The starting design was a 64-residue helical minibinder against an HTH LytTR-type domain-containing protein from Paenibacillus. All structures and outcomes described here were computed, and none was measured.

Target sequence, possibly one domain of the protein: MSMISATTDLEGQSGLVPVRGEDIIFLGTDSSSSIILLHTLDSVFYTTGTLKYWTRVLNASGYTFYLADRNNSINIHNIVEINSLLKVAYFERERTKDSKYCTMSKSGIKKVCQLVGELNTSVVFN

Starting binder: QDEDDEEERRLLRQLSPAELEEFSRFYEENGGRMGPAAFLRAFRSNFSPREREFFAALYRRINQ

The binder lay mostly against target loops. Its Leu12 and Leu15 made backbone hydrogen bonds to target Tyr101, and its Leu20, Ser24, Tyr27, Glu28 and Ile62 gathered around target Leu85 and Leu86. Binder Glu21 formed a salt bridge with target Arg95, while binder Arg61 hydrogen-bonded to the target backbone. Each variant was built on and compared with the template, meaning the best design up to that point. Replacements always refer to the binder.

## Variant 1: F54S

Checked in silico, F54S looked like an upgrade. Neither phenylalanine nor serine at this helix 4 position touched the target steadily. Elsewhere, binder Arg9 settled against target Asn71 and binder Gln64 gained a backbone hydrogen bond to target Lys106, so the effect was presumably indirect. This variant became the template.

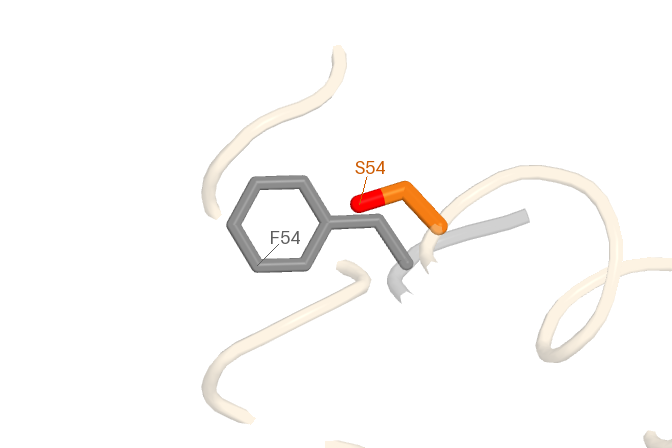
F54S, with the old side chain gray and the new one orange; target residues, blue in the close-ups, are too distant to appear here. Here and below, any dashes link polar atoms that lie close in one sampled model; the text counts only contacts that most of the models share.

## Variant 2: R9H+R13K+E21M

The prediction was that R9H+R13K+E21M greatly weakened binding. The variant could not be placed on the target with confidence. In the template, Arg9 had hydrogen-bonded to target Asn71, Arg13 had grazed target Tyr101, and Glu21 had paired with target Arg95. Histidine has a shorter reach and methionine has no charge, but the loss could not be assigned to one replacement.

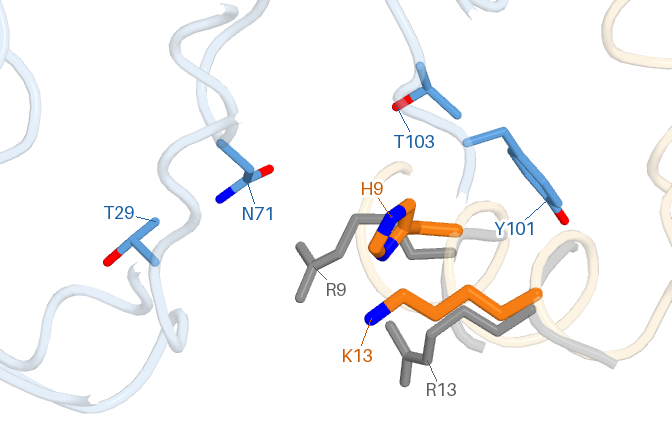
R9H and R13K, overlaid on the template's pose, with target Thr29, Asn71, Tyr101 and Thr103.

## Variant 3: D2N+E21V+Y27A

The D2N+E21V+Y27A variant was expected to bind far less tightly than the template. No reliable pose emerged. It removed the charges behind two salt bridges, from Asp2 to target Arg70 and from Glu21 to target Arg95, along with the ring that rested on target Leu85. These losses may have added up.

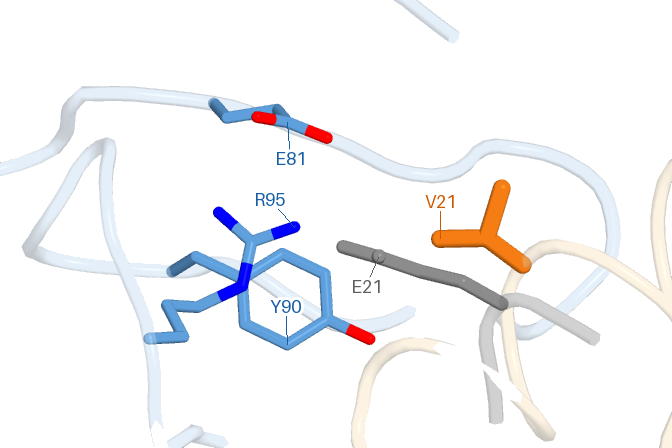
E21V with target Glu81, Tyr90 and Arg95.

## Variant 4: E6Y+L15I+L20I+Y27H

In the model, E6Y+L15I+L20I+Y27H came out as a downgrade. Tyr6 still touched target Ser31 but lacked the glutamate's hydrogen bond. Both isoleucines kept the contacts of the leucines they replaced, and His27 stayed on target Leu85. Target Leu86 traded binder Ser24 for Phe23, and binder Arg61 stopped packing against target Lys87. A slightly poorer fit spread over several positions was one possible cause.

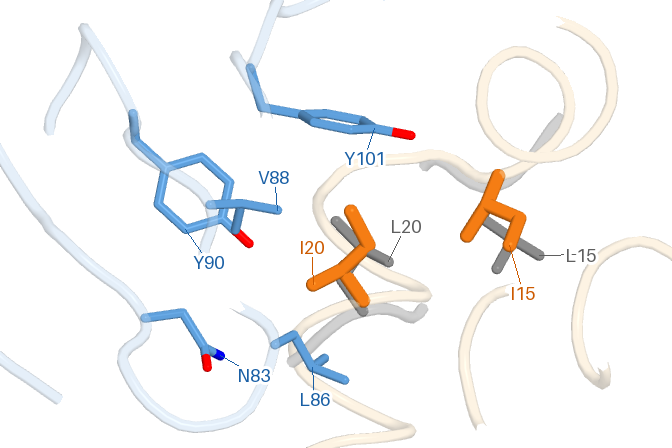
L20I and L15I with target Asn83, Leu86, Val88, Tyr90 and Tyr101.

## Variant 5: L12A+Y27V+I62V

L12A+Y27V+I62V was predicted to weaken binding sharply. Its placement on the target was uncertain. Leu12 had bonded to target Tyr101 through its backbone, which alanine could also do. Tyr27 and Ile62 had both covered target Leu85, with Ile62 also reaching Leu86, so shrinking the two together may have left too little nonpolar contact.

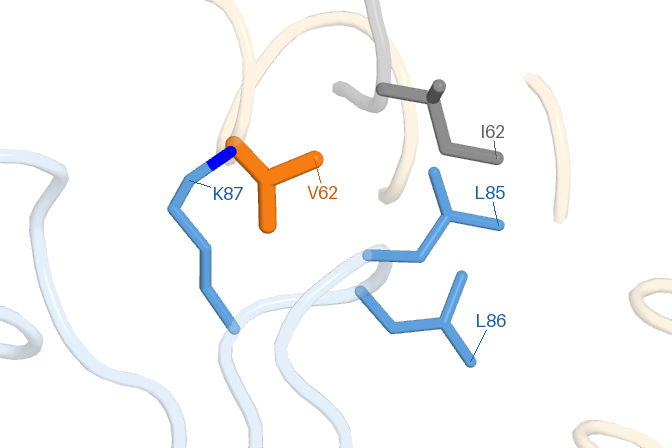
I62V, overlaid on the template's pose, with target Leu85, Leu86 and Lys87.

## Variant 6: D5P+E21L+I62L+Q64D

The D5P+E21L+I62L+Q64D variant was expected to hold the target much more weakly. The model found no dependable arrangement for the pair. Asp5 had only brushed target Arg70, but proline there could disturb helix 1. Leu21 could not pair with target Arg95, Leu62 reshaped a side chain lying on target Leu85 and Leu86, and Asp64 added charge where the backbone had bonded to target Lys106. Their separate effects were unresolved.

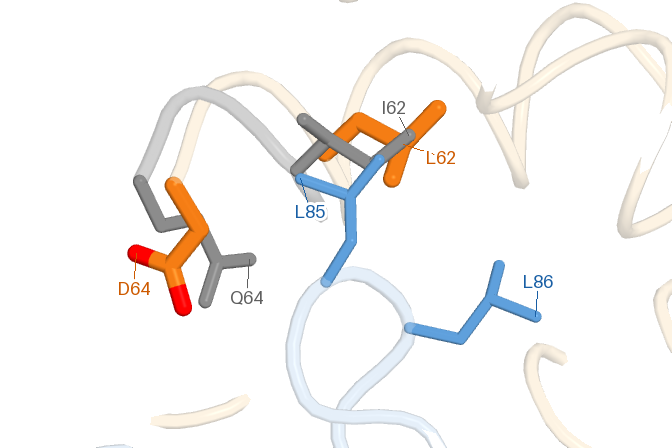
I62L and Q64D with target Leu85 and Leu86.

## Variant 7: P17V+S24E+P36E

Checked computationally, P17V+S24E+P36E looked like an improvement. Pro17, near the start of helix 2, had touched target Arg95, Lys97 and Ser99. Valine kept Arg95 and Ser99 and added Tyr90 and Tyr101, whose rings suit a nonpolar neighbor, while binder Ala18 took over Lys97. Glu24 retained the serine's hydrogen bond to target Asn83, and position 36 stayed off the interface.

Binder Arg13 also gained a hydrogen bond to target Thr103, although Arg9 left target Asn71 and positions 20 and 24 left target Leu86. The valine offered a plausible explanation but was not tested alone. All three replacements were carried forward.

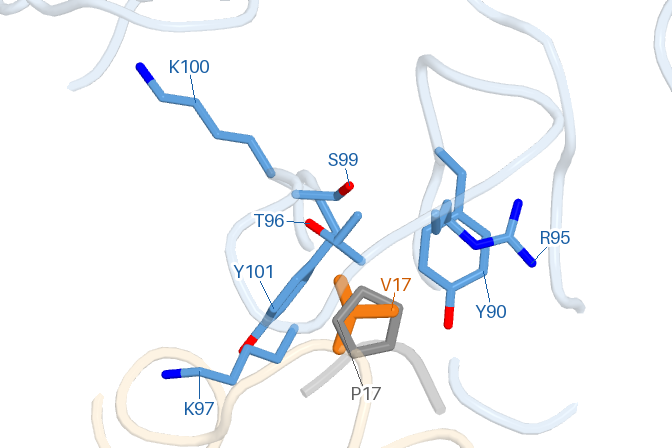
P17V with target Tyr90, Arg95, Lys97, Ser99 and Tyr101.

## Variant 8: E21R

The prediction was that E21R weakened binding. The salt bridge to target Arg95 gave way to two positive charges side by side, and binder Ala18 lost contact with target Lys97. Repulsion was the likely reason, though this reversal could not show what the salt bridge itself was worth.

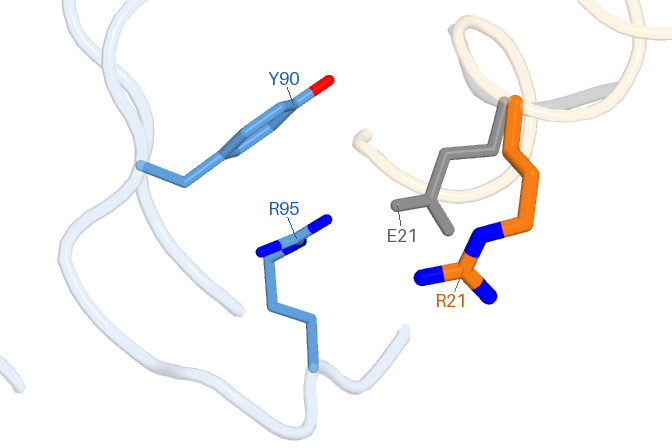
E21R with target Tyr90 and Arg95.

## Variant 9: E3I+L20F+E21Q+Y27W

The E3I+L20F+E21Q+Y27W variant was expected to bind far less tightly. Position 3 remained clear of the target, Phe20 reached target Leu86 as well as Tyr101, Gln21 only skimmed target Arg95, and Trp27 stayed on target Leu85. In helix 1, Arg9 exchanged its salt bridge with target Asp69 for a hydrogen bond to Asn71, and Arg13 left target Thr103. The larger rings may have shifted how the binder sat.

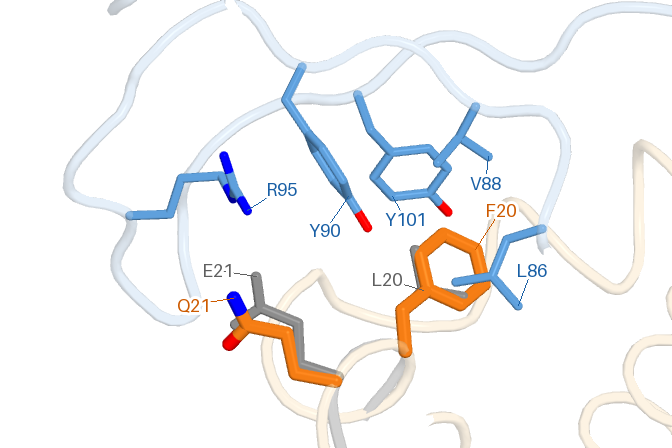
L20F and E21Q with target Leu86, Val88, Tyr90, Arg95 and Tyr101.

## Variant 10: V17Y+L20V+R61E

In silico, V17Y+L20V+R61E looked like a wash. Tyr17 added a hydrogen bond to target Arg95 and touched Lys97 in place of Tyr101, which Val20 still contacted. Glu61 turned a like-charge encounter with target Lys87 into a salt bridge, but gave up the arginine's hydrogen bonds to the target backbone. The bridge from binder Glu21 to target Arg95 also disappeared. Gains and losses may have cancelled, and the template was retained.

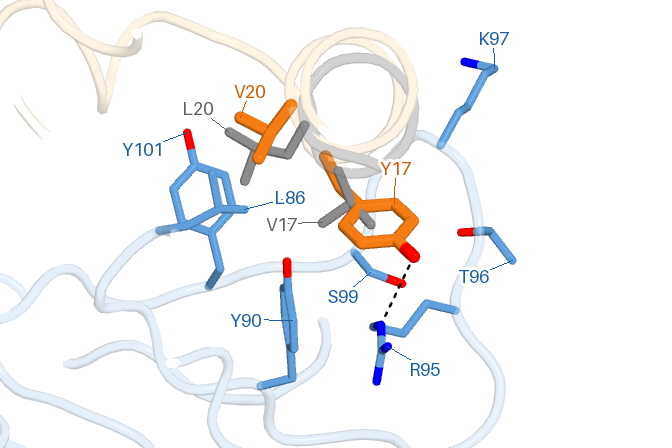
V17Y and L20V with target Leu86, Tyr90, Arg95, Lys97, Ser99 and Tyr101.

## Variant 11: I62K

I62K was predicted to weaken binding severely. Isoleucine in helix 4 had lain against both target Leu85 and Leu86, whereas lysine reached only Leu85. Neighboring binder Arg61 also lost its hydrogen bond to the backbone of target Lys87. New contacts in helix 1 did not compensate, suggesting that a long, charged side chain was a poor match for this nonpolar patch.

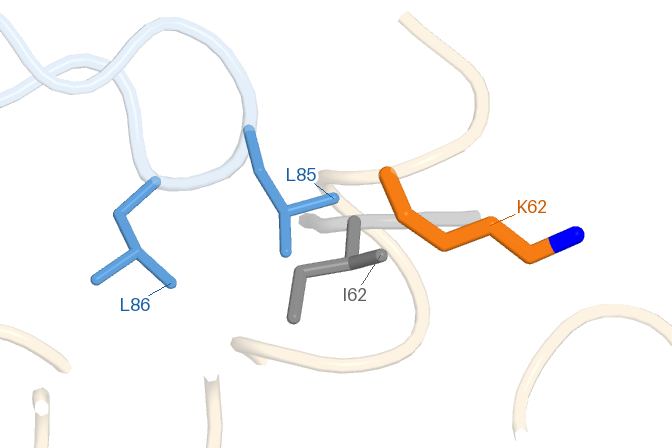
I62K with target Leu85 and Leu86.

## Variant 12: E3N+R9K+R13F

The E3N+R9K+R13F variant was expected to bind less tightly than the template. Asn3 gained a hydrogen bond to target Arg70, and Lys9 preserved the salt bridge to target Asp69 while losing contact with Thr103. Arg13 had touched target Asn71 and hydrogen-bonded to Thr103, but phenylalanine only grazed target Tyr101. Losing a polar side chain on this polar surface seemed the likeliest cost.

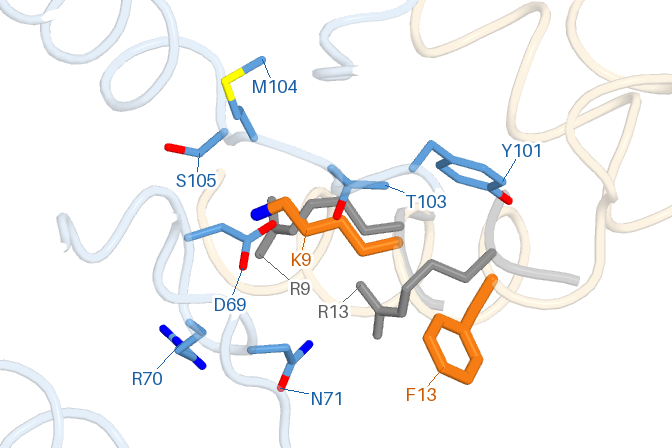
R9K and R13F with target Asp69, Asn71, Tyr101 and Thr103.

## Variant 13: A18E+E21Q+Y27W

Once modelled, A18E+E21Q+Y27W looked about even with the template. Glu18 touched target Lys97 as alanine had, without forming a salt bridge. Gln21 gave up the bridge to target Arg95, and Trp27 kept the contact with target Leu85. Since E21Q and Y27W were tolerated here, L20F or E3I became the likelier source of trouble in variant 9, unless Glu18 was compensating. The template was unchanged.

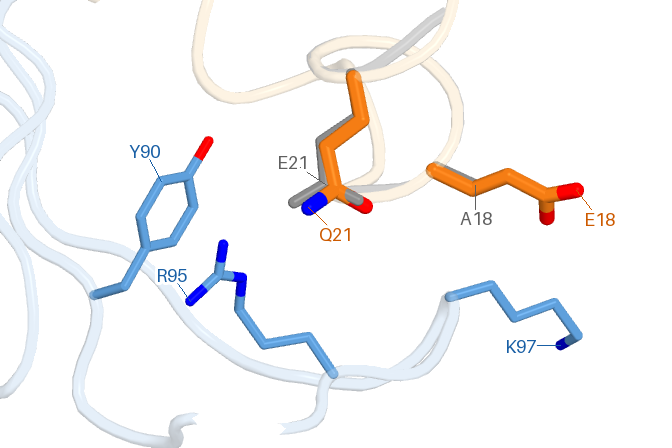
E21Q and A18E with target Tyr90, Arg95 and Lys97.

## Variant 14: L12A+E28L+E29R+I62V

The prediction was that L12A+E28L+E29R+I62V strengthened binding. Glu28 had made no steady contact in the template, whereas Leu28 lay against target Leu85, a good match of nonpolar side chains. Val62 kept both target leucines, Ala12 kept the backbone bond to target Tyr101 while leaving Thr103, and Arg29 stayed off the target. Binder Phe23 gained target Leu86, and binder Arg13 formed a salt bridge with target Asp69.

No replacement could be credited alone, and all four entered the template. L12A and I62V had also appeared in variant 5, which cast suspicion on Y27V there, although the backgrounds differed.

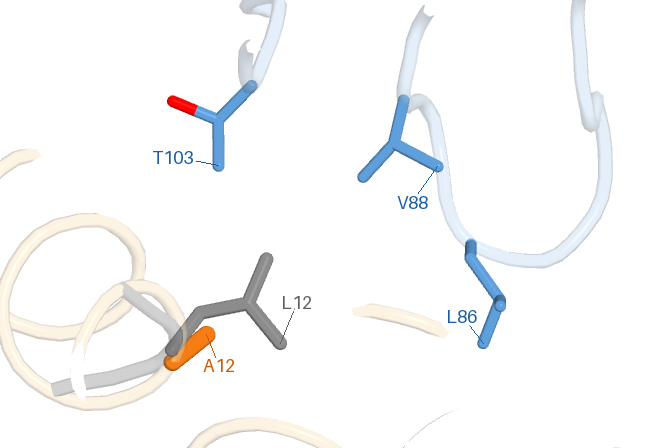
L12A with target Leu86, Val88 and Thr103.

## Variant 15: E6H+A12W+L20K+E24F

The E6H+A12W+L20K+E24F variant was expected to bind much less tightly. It yielded no trustworthy pose. Glu6 had paired with target Arg70 and hydrogen-bonded to Asn71, and Glu24 had hydrogen-bonded to target Asn83. Besides removing both acids, the variant added bulk at position 12 and charge at position 20, both of which had contacted target Tyr101. Any of these could have contributed.

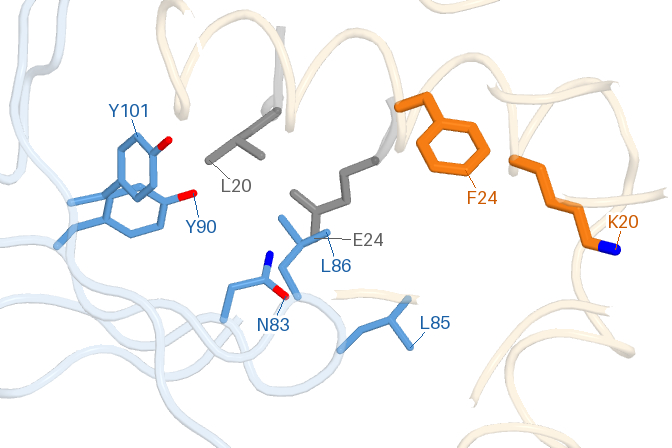
E24F and L20K with target Asn83, Leu85, Leu86, Tyr90 and Tyr101.

## Variant 16: R13E+F23L+V62I

Checked in silico, R13E+F23L+V62I looked like a step down. Glu13 kept the hydrogen bonds to target Tyr101 and Thr103 but could not form a salt bridge with target Asp69. Leu23 lost the phenylalanine's contact with target Leu86, while Ile62 touched the same leucines as valine. The first two replacements therefore seemed the more probable causes.

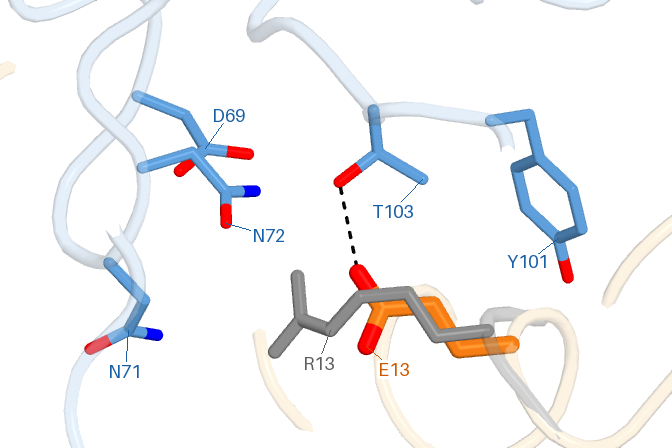
R13E with target Asp69, Asn71, Asn72, Tyr101 and Thr103.

## Variant 17: R9S

R9S was predicted to leave binding essentially unchanged. Arg9 had formed a salt bridge with target Asp69 and touched Ser105, whereas serine made only glancing contact with target Thr103. That bridge appeared dispensable, perhaps because binder Arg13 also paired with Asp69. The template kept Arg9.

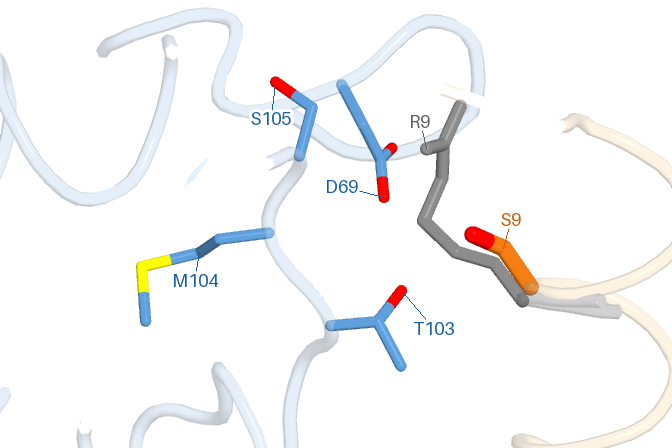
R9S with target Asp69, Thr103, Met104 and Ser105.

## Variant 18: R9K+V17A+E24L

The R9K+V17A+E24L variant was expected to bind far more weakly than the template. Its position on the target could not be established. Because position 9 had tolerated serine, suspicion fell on the other replacements. Alanine offered less surface to target Tyr90 and Tyr101 than Val17 had, and leucine could not reproduce the hydrogen bond from Glu24 to target Asn83.

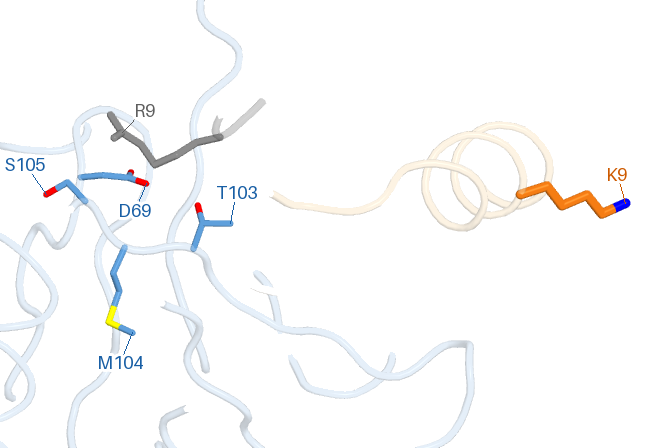
R9K, overlaid on the template's pose, with target Asp69, Thr103, Met104 and Ser105.

## The final design

Variant 14 was the best overall, carrying L12A+P17V+S24E+E28L+E29R+P36E+F54S+I62V relative to the start. It was predicted to bind far better than the starting design, and its interface was modelled with confidence.

Final binder: QDEDDEEERRLARQLSVAELEEFERFYLRNGGRMGEAAFLRAFRSNFSPRERESFAALYRRVNQ

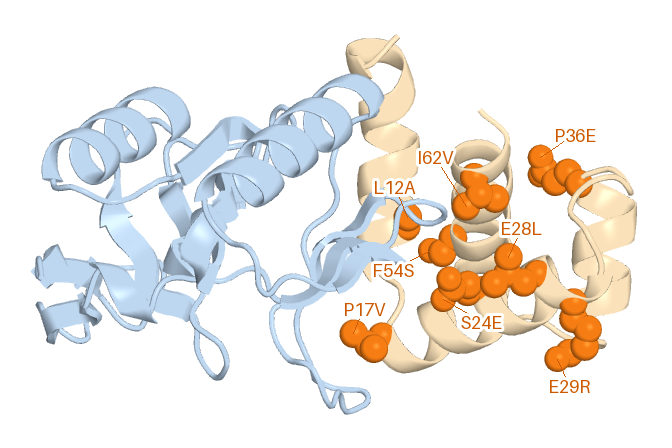
The final complex, with the target pale blue, the binder pale orange and side chains that differ from the start as orange spheres.

## What the target wants

The predictions favored nonpolar cover for target Leu85 and Leu86, supplied by binder Phe23, Tyr27, Leu28, Leu58 and Val62. Valine or isoleucine suited position 62, and lysine there was strongly disfavored. Position 27 appeared to prefer a large aromatic ring, although smaller residues were tried only in combinations.

Around target Tyr90 and Tyr101, the models favored valine or tyrosine at binder position 17 and leucine or valine at position 20, with backbone hydrogen bonds to Tyr101 from positions 12, 13 and 15. Variants with alanine at 17, or phenylalanine or lysine at 20, fared badly, always alongside other replacements.

Among the polar contacts, the predictions favored binder Arg13 facing target Asp69 and Thr103, and a hydrogen-bonding residue at position 24 facing target Asn83. Binder Arg61 bonded to the target backbone, though glutamate was tolerated there in one combination. The salt bridges from binder Arg9 and Glu21 could each be lost without a net predicted penalty in some variants. Position 21 was best kept acidic or at least polar, avoiding a positive charge beside target Arg95.